# Reading a predicted interface: a minibinder against dihydroneopterin aldolase

The target was 7,8-dihydroneopterin aldolase from Imperialibacter, an enzyme of folate biosynthesis. The sequence shown may be one domain of it. Structures and outcomes alike were computed, not measured: each effect was judged by comparing how favorably a structure prediction model rated the interfaces.

Target sequence: MQGKIALKGLMFHSFHGVHSFERERGNDFRIDLVFQTDISKAALSDKLADTLDYEEVYQIVAEIMEVPVNLLEHLAYKISEKLFEEYTEVKILDITVAKILPPLEGRCEESSVSLVRHR

The binder, a 93-residue helical minibinder, began as follows.

Starting binder sequence: SPEAYRKELKRLARKMMKLSDEMAKTGGSEGQKEELMEMLNAFMKVLAKLMKELGMSPKELKLMLADLKNKVEYAAENGDFDKAKEVIRIYAN

Structure prediction before any mutation:
Amino acid sequence: MQGKIALKGLMFHSFHGVHSFERERGNDFRIDLVFQTDISKAALSDKLADTLDYEEVYQIVAEIMEVPVNLLEHLAYKISEKLFEEYTEVKILDITVAKILPPLEGRCEESSVSLVRHR
Amino acid sequence: SPEAYRKELKRLARKMMKLSDEMAKTGGSEGQKEELMEMLNAFMKVLAKLMKELGMSPKELKLMLADLKNKVEYAAENGDFDKAKEVIRIYAN
């Protein structure tokens, strides 16, 4: 039984960006993750041990968010690489990395990069 | 001097954060929102002088000031005065 496990709206204040004031002051970021995997064992057993440990997923993302990078594309790539490496049972991973209220002269609610990883 | 500008930024920031706290309690009247934006304009002028003296390029400065203004305005418009206060604190340090 294939299913989707989602962690959406993970929020971080982090220092990614190309501008010095971004590196010094930070921005708010949202991470959305969708894992496509077999959910049969957890669905049948009702045991926490049989599902994706999203506390562990959160910590992996948080560690990556602590190290500043320049581009949202690179950030999305780094997170997806680590998660795919750690969770071999995941067939497809969707990630969105959004910078909230990115620095522009005009208002922009967010700029984002989405990517899909397949095994 | 950079020290004089930093001292003035902190003074203005404390006034704006106090107003933001009051606005969080009351829901923020239009008069309070106008007062906050007036103080923010004064804050931005001092910040511009400091960052110019520290060598920030005009292009980078314009973008940074737009970022500050947009974030505080957005927070205030949405009644998120705690967020407005946080943005002000970040830029004052």
């Amino acid at each position: 039984m294939q299913g989707k496990i989602a962690l959406k709206g993970l929020m971080f204040h982090s220092f990614h960006g190309v501008h010095s004031f971004e590196r010094e002051r930070g921005n708010d970021f949202r991470i959305d993750l969708v894992f496509q995997t077999d959910i049969s064992k957890a669905a049948l057993s009702d045991k926490l041990a049989d599902t994706l440990d999203y506390e562990e997923v959160y910590q992996i993302v948080a560690e990556i968010m602590e190290v500043p990078v320049n581009l949202l594309e690179h950030l999305a790539y780094k997170i997806s690489e680590k998660l795919f490496e750690e969770y071999t049972e995941v067939k497809i991973l969707d990630i969105t990395v959004a910078k909230i209220l990115p620095p522009l002269e005009g208002r922009c609610e967010e700029s984002s990069v989405s990517l899909v990883r397949h095994r | 001097s950079p020290e004089a500008y930093r001292k003035e930024l902190k003074r203005l920031a404390r006034k704006m954060m106090k107003l933001s706290d009051e606005m969080a309690k009351t829901g923020g009247s239009e008069g309070q929102k106008e007062e906050l934006m007036e103080m923010l304009n004064a804050f931005m002028k001092v910040l511009a002088k400091l960052m110019k003296e520290l060598g920030m390029s005009p292009k980078e400065l314009k973008l940074m000031l737009a970022d500050l203004k947009n974030k505080v305005e957005y927070a205030a418009e949405n009644g998120d005065f705690d967020k407005a206060k946080e943005v002000i604190r970040i830029y004052a340090n």

The site on the target combined a greasy surface with many charges. Target residues Phe21, Leu101, Pro103 and Leu104 supplied the nonpolar part, while Arg25, Asp28, Glu105, Arg107 and Glu109 supplied the charge. His19 and Asn27 added polar groups.

The starting binder met this site mainly through its third helix. Binder Leu63 sat among His19, Phe21, Pro103 and Leu104, and binder Tyr74 lay against Leu101, Arg107 and Glu109. Binder Glu60 hydrogen-bonded to His19, Lys62 paired with Glu105, Lys71 hydrogen-bonded to Asn27, and Glu77 paired with Arg107. From the fourth helix, Lys83 paired with Asp28, while Ile90 and Tyr91 rested against Arg25.

Below, "the parent" means the best design so far, to which each step was compared.

## Step 1: L63R/I90K

This step put positively charged side chains at two nonpolar binder positions, one in helix 3 and one in helix 4. The pair was predicted to be highly damaging, so the parent was kept. Leu63 had touched His19, Phe21, Pro103 and Leu104, and Ile90 had touched Arg25. The variant's placement on the target was too uncertain for its new contacts to be read. Probably the charges suited these surfaces poorly, with Lys90 facing the like-charged Arg25, but the two effects cannot be separated.

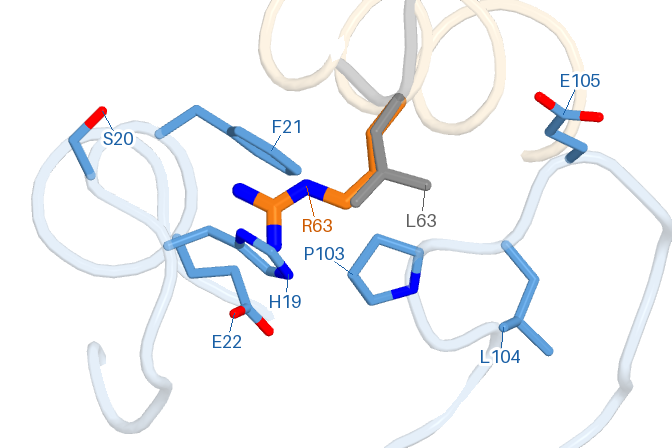
L63R laid onto the earlier design's pose, with the old side chain in gray, the new one in orange and target residues including His19, Phe21, Pro103 and Leu104 in blue. These views use one predicted model apiece and draw its polar contacts as dashes; the text counts only contacts that most of the models share.

## Step 2: A76V

The substitution enlarged a small nonpolar side chain in binder helix 3. It was predicted to be tolerated, with binding about unchanged, and the parent stayed as it was. Neither Ala76 nor Val76 had a lasting contact with the target, which probably explains the lack of effect.

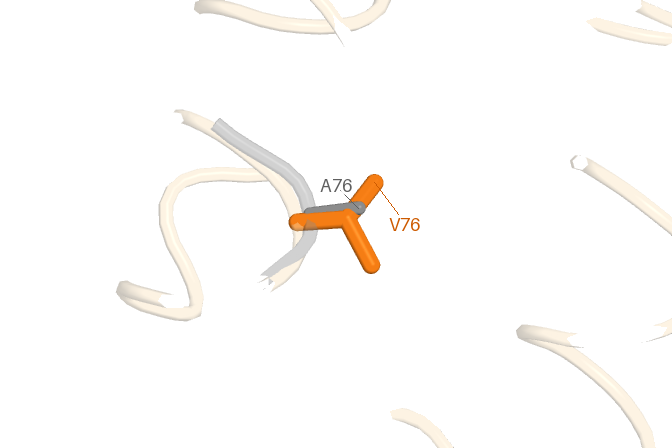
A76V on the binder, with no target residue close enough to be drawn.

## Step 3: E73Y/Y74W

Two neighboring residues of binder helix 3 changed together, both becoming large aromatics. Together they were predicted to impair binding, and the parent was retained. Glu73 had only grazed Arg107, and Tyr73 made no steady contact. Trp74 kept Leu101 and Arg107 but lost Tyr74's contact with Glu109. Elsewhere, binder Glu77 lost its salt bridge with Arg107, while Asn70 gained a hydrogen bond to the backbone of Gly106. The loss of negative charge near Arg107 may have contributed, though the step does not show which substitution mattered.

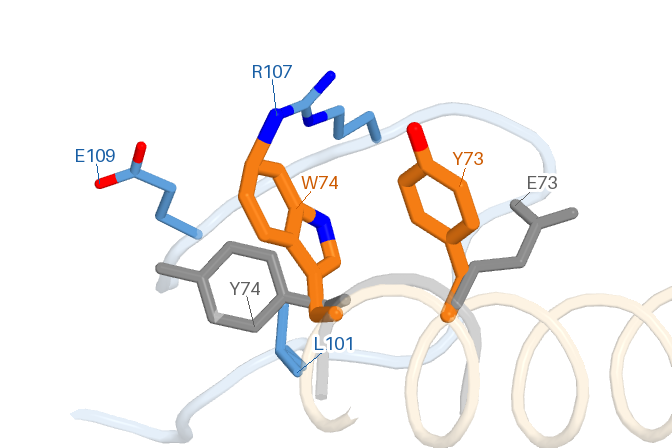
E73Y and Y74W beside target residues Leu101, Arg107 and Glu109.

## Step 4: Y74L

Here position 74 in helix 3 changed alone, from tyrosine to leucine. The change was predicted to impair binding severely, so Tyr74 remained in the parent. Leu74 still touched Leu101 but no longer reached Arg107 or Glu109. The likely reason is that leucine, smaller and without an aromatic ring or hydroxyl, covered less of this mixed surface.

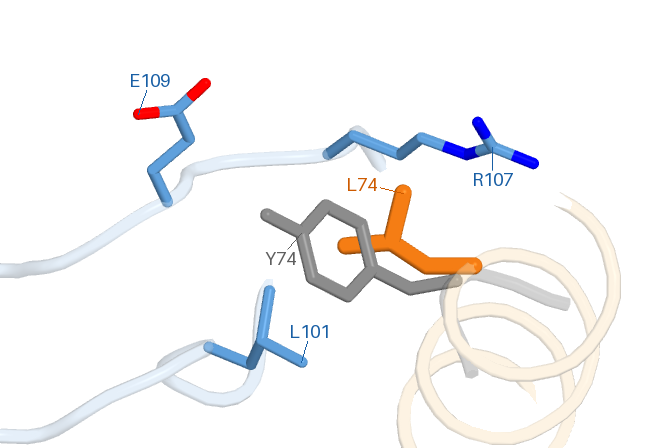
Y74L beside target residues Leu101, Arg107 and Glu109.

## Step 5: E34K

This substitution reversed a charge in binder helix 2. It was predicted to be tolerated, leaving binding much the same, and was not carried forward. Glu34 had no steady contact with the target, nor did Lys34, so the reversed charge probably had no close partner to attract or repel.

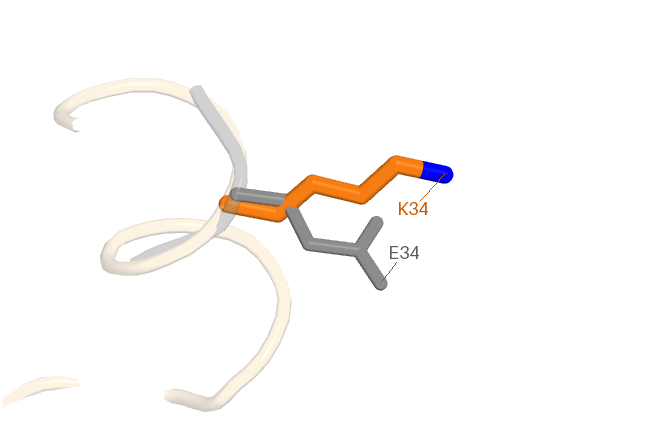
E34K on the binder, with no target residue close enough to be drawn.

## Step 6: E60S/A66L

In binder helix 3, one substitution shortened a charged residue and the other enlarged a small nonpolar one. The combination was predicted to impair binding, and the parent did not change. Glu60 had hydrogen-bonded to His19 and to the backbone of Ser20 while touching His19 and Phe21; Ser60 kept only a slight contact with Phe21. Leu66 gained a firmer contact with Glu105, but Lys62 lost its packing there and Asn70 lost its hydrogen bond to the backbone of Leu104. Serine's shorter side chain may explain part of the loss, but the pair leaves the cause open.

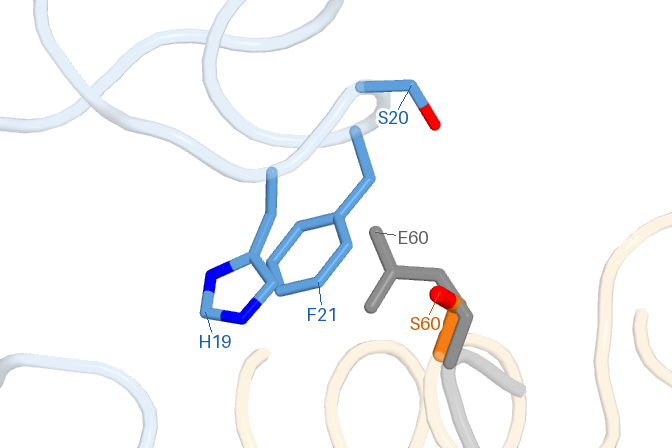
E60S beside target residues His19, Ser20 and Phe21.

## Step 7: L63N/E77W

This step replaced a nonpolar residue with a polar one, and an acidic residue with a large aromatic, both in binder helix 3. It was predicted to be highly damaging, and neither substitution was kept. Leu63 had filled the surface formed by His19, Phe21, Pro103 and Leu104, while Glu77 had paired with Arg107. The variant could not be placed reliably, so its contacts are unknown. Losing a nonpolar side chain and a negative charge together plausibly hurt, in unknown proportions.

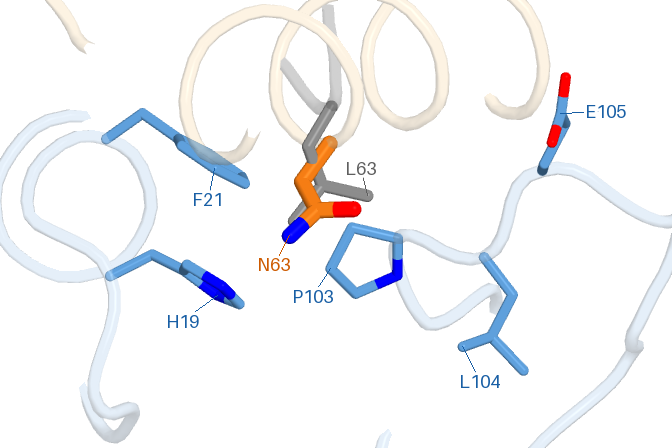
L63N beside target residues His19, Phe21, Pro103, Leu104 and Glu105.

## Step 8: I88T

A nonpolar residue in binder helix 4 became a smaller, polar one. The substitution was predicted to be tolerated, with no clear change in binding, and the parent stood. Neither side chain had a steady target contact. Asn70 gained a hydrogen bond to the backbone of Gly106, but this brought no discernible benefit.

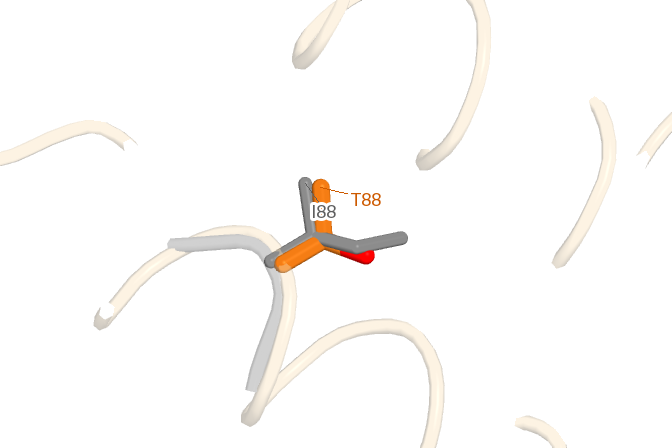
I88T on the binder, with no target residue close enough to be drawn.

## Step 9: D67Y/Y91H

One substitution placed an aromatic in helix 3, and the other exchanged an aromatic in helix 4 for histidine. Together they were predicted to be severely damaging, and the parent was unchanged. Asp67 had touched Phe21 and Pro103. Tyr67 kept both, added contact with Asn27, and hydrogen-bonded to Asn27 and to the backbone of Gly26. His91, by contrast, kept only a marginal contact with Arg25. That weaker contact may have contributed, but the contacts do not account for so large a loss.

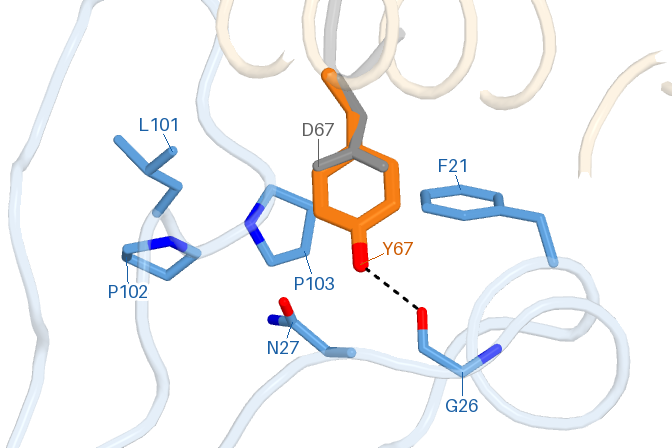
D67Y beside target residues including Phe21, Gly26, Asn27 and Pro103.

## Step 10: A66I

Position 66 in helix 3 was tested alone, with isoleucine replacing alanine. The change was predicted to be tolerated, about level with the parent, which was kept. Ile66 touched Glu105 more firmly than Ala66 had, and Ile90 gained a backbone hydrogen bond to Arg25. Against this, Glu60 lost its contact with Phe21 and its hydrogen bond to the backbone of Ser20, and Lys62 lost its packing on Glu105. Gains and losses may have roughly offset each other.

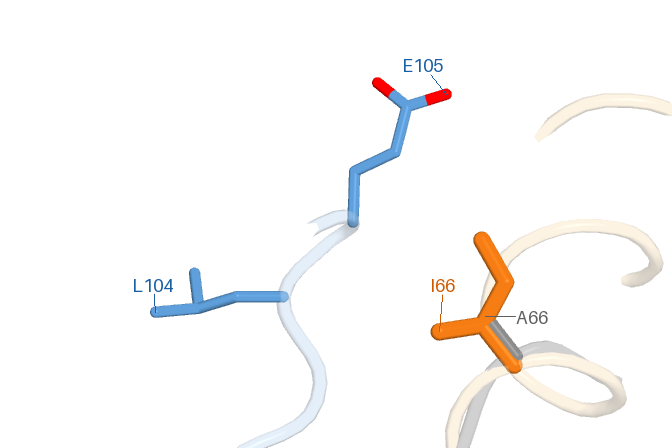
A66I beside target residues Leu104 and Glu105.

## Step 11: Y74R

Position 74 in helix 3 now received a long, positively charged side chain. The substitution was predicted to impair binding, and Tyr74 stayed in the parent. Arg74 still reached Leu101 and Arg107 and formed a salt bridge with Glu109, but it also brought like charge close to Arg107. That repulsion probably offset some of the value of the new salt bridge.

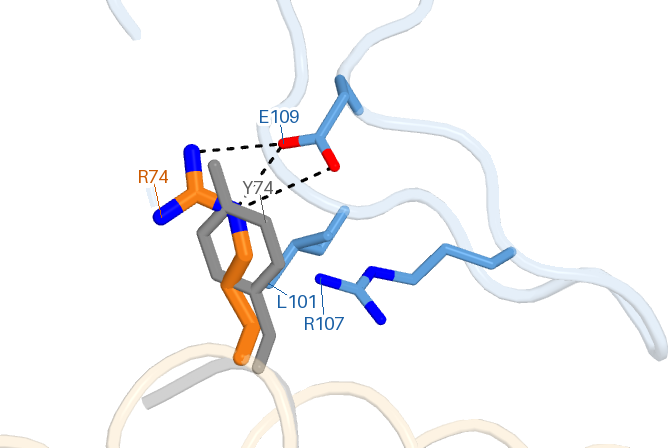
Y74R beside target residues Leu101, Arg107 and Glu109.

## Step 12: M51E

A nonpolar residue in binder helix 2 became acidic. This single substitution was predicted to improve binding, and M51E was carried into a new parent. Met51 had made no steady contact with the target, whereas Glu51 formed a salt bridge with Arg25. The attraction between opposite charges is the likely reason for the gain.

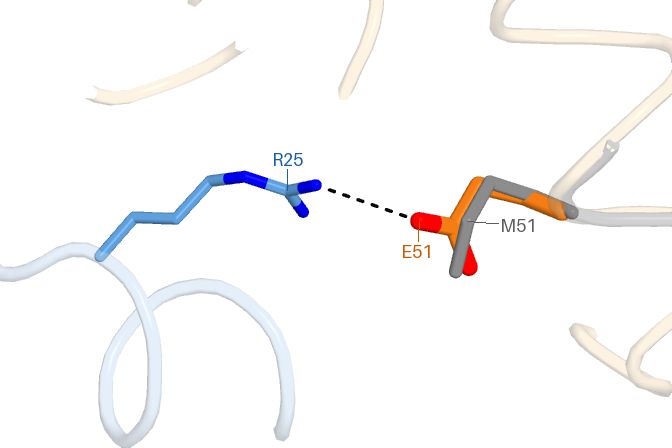
M51E beside target residue Arg25.

## Step 13: Q32E

Another acidic residue was introduced in helix 2, this time in place of glutamine. It was predicted to be tolerated, with little difference in binding, and the parent kept Gln32. Neither residue had a steady contact with the target, so the added charge probably lacked a nearby partner.

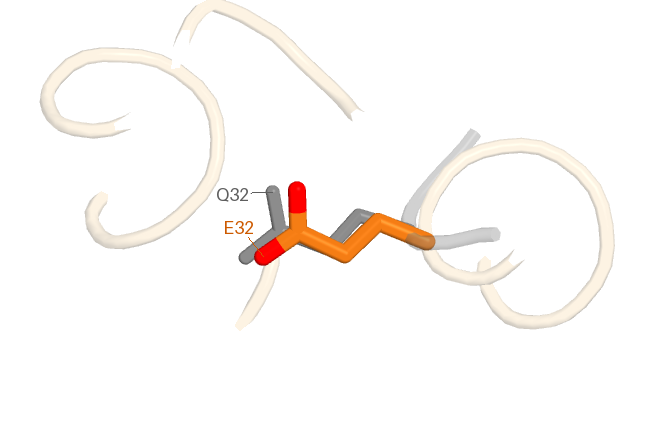
Q32E on the binder, with no target residue close enough to be drawn.

## Step 14: Y91K

In helix 4, lysine replaced the tyrosine at position 91. The substitution was predicted to impair binding, and Tyr91 was retained. Tyr91 had rested against Arg25; Lys91 only grazed Arg25 and Phe21. A like charge between binder Glu86 and target Asp28 was also relieved, yet this did not rescue the variant. Exchanging an aromatic ring for a positive charge beside Arg25 was probably unfavorable.

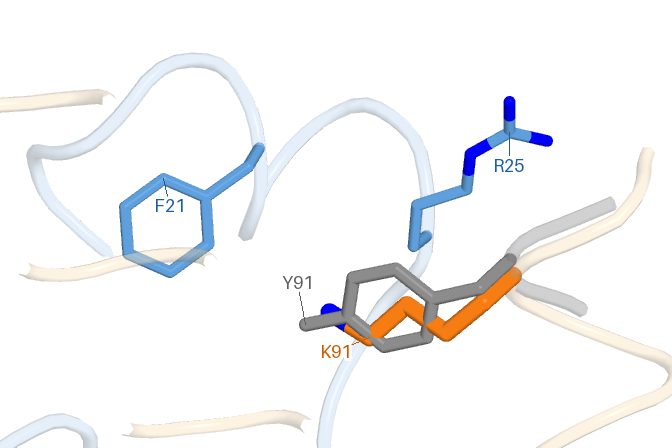
Y91K beside target residues Phe21 and Arg25.

## Step 15: P2I/Y91W

One substitution lay near the start of helix 1, and the other put a larger aromatic at position 91. The pair was predicted to be advantageous, and both substitutions entered the new parent alongside M51E. Residue 2 had no steady target contact before or after. Trp91 maintained the contact with Arg25, Asn70 gained a hydrogen bond to the backbone of Gly106, and the like charge between Glu86 and Asp28 was relieved. The larger aromatic surface may have helped, but P2I was not tested separately.

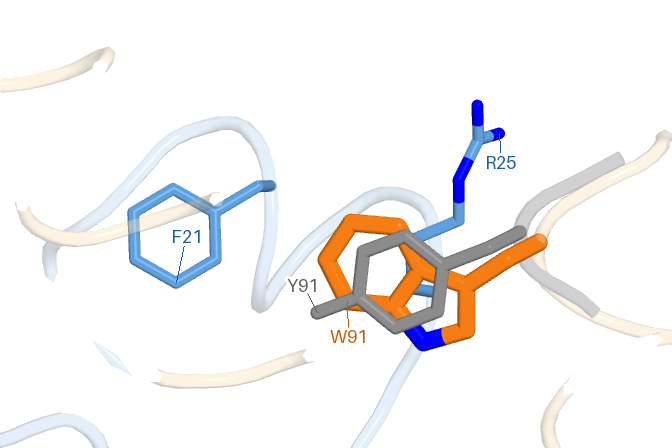
Y91W beside target residues Phe21 and Arg25.

## Step 16: D67S/W91Y

This step shortened an acidic residue in helix 3 and returned position 91 to tyrosine. The result was predicted to be tolerated, about equal to the parent, which kept Asp67 and Trp91. Ser67 held on to Pro103 but lost Phe21, which Glu60 also stopped touching. Tyr91 still lay against Arg25 and added a backbone hydrogen bond to it, as did Ile90. The close like charges of Glu86 and Asp28 returned. These mixed changes may have balanced out, but the separate effects remain unknown.

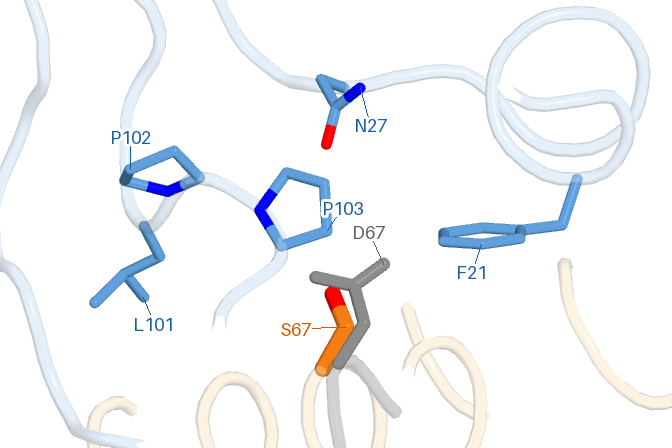
D67S beside target residues including Phe21, Asn27 and Pro103.

## Step 17: K71F/E73A

Two charged residues in helix 3 were replaced, one by an aromatic and the other by a small nonpolar residue. Together they were predicted to be highly damaging, and the parent was left intact. Lys71 had hydrogen-bonded to Asn27 and touched Leu101; Phe71 lay against Arg25 instead. Glu73 had formed a salt bridge with Arg107, which Ala73 could not. Asp67 gained a salt bridge with Arg25, but Asn70 lost its bond to the Gly106 backbone, Tyr74 its contact with Arg107, and Ile90 its contact with Arg25. Removing polar and charged partners probably hurt, though the share of each substitution is unresolved.

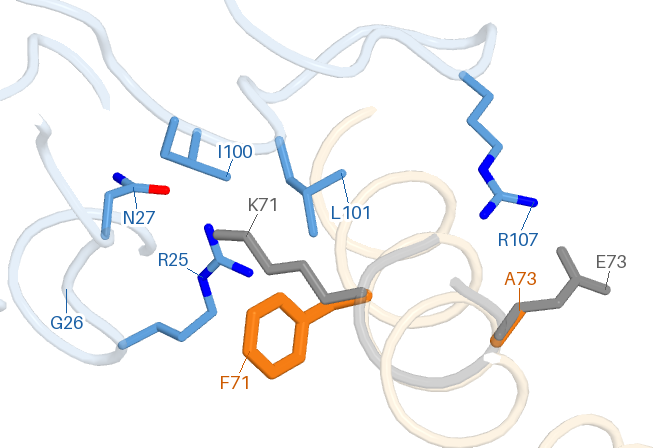
K71F and E73A beside target residues including Arg25, Asn27, Leu101 and Arg107.

## The best design and its lessons

The best design carried P2I, M51E and Y91W, and was predicted to bind better than the starting binder.

Best binder sequence: SIEAYRKELKRLARKMMKLSDEMAKTGGSEGQKEELMEMLNAFMKVLAKLEKELGMSPKELKLMLADLKNKVEYAAENGDFDKAKEVIRIWAN

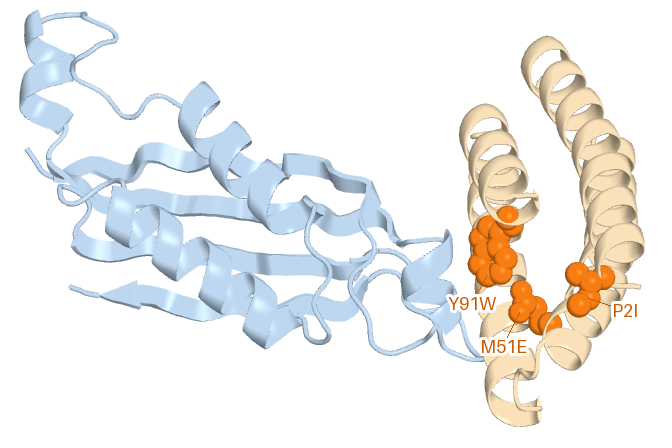
The whole complex, with the target in pale blue, the binder in pale orange and the side chains that differ from the start as orange spheres.

The predictions favored a nonpolar side chain at binder position 63, facing His19, Phe21, Pro103 and Leu104. Arginine and asparagine both accompanied large losses there, though each came with a second substitution. Position 74 favored tyrosine: leucine and arginine were each worse alone, and tryptophan was worse alongside E73Y. Position 91 favored an aromatic against Arg25. Lysine was worse alone, while tryptophan's apparent advantage remains tied to P2I.

Charge needed matching to its surroundings. Acidic residues at 73 and 77 suited Arg107, and Glu60 and Lys71 supplied polar contacts to His19 and Asn27, but every test of these four positions was paired. Glu51 helped on its own, although in the best design's model it sat near target Glu24, a like charge, so its salt bridge with Arg25 may not be constant.

Extra size at 66 brought no gain by itself, and position 67 remains unsettled because both of its tests were paired. Changes at 32, 34, 76 and 88, away from steady contact, made little difference. For this target, the predictions favor keeping the nonpolar and aromatic contacts, placing acids near Arg25 and Arg107, and avoiding positive charge beside those arginines.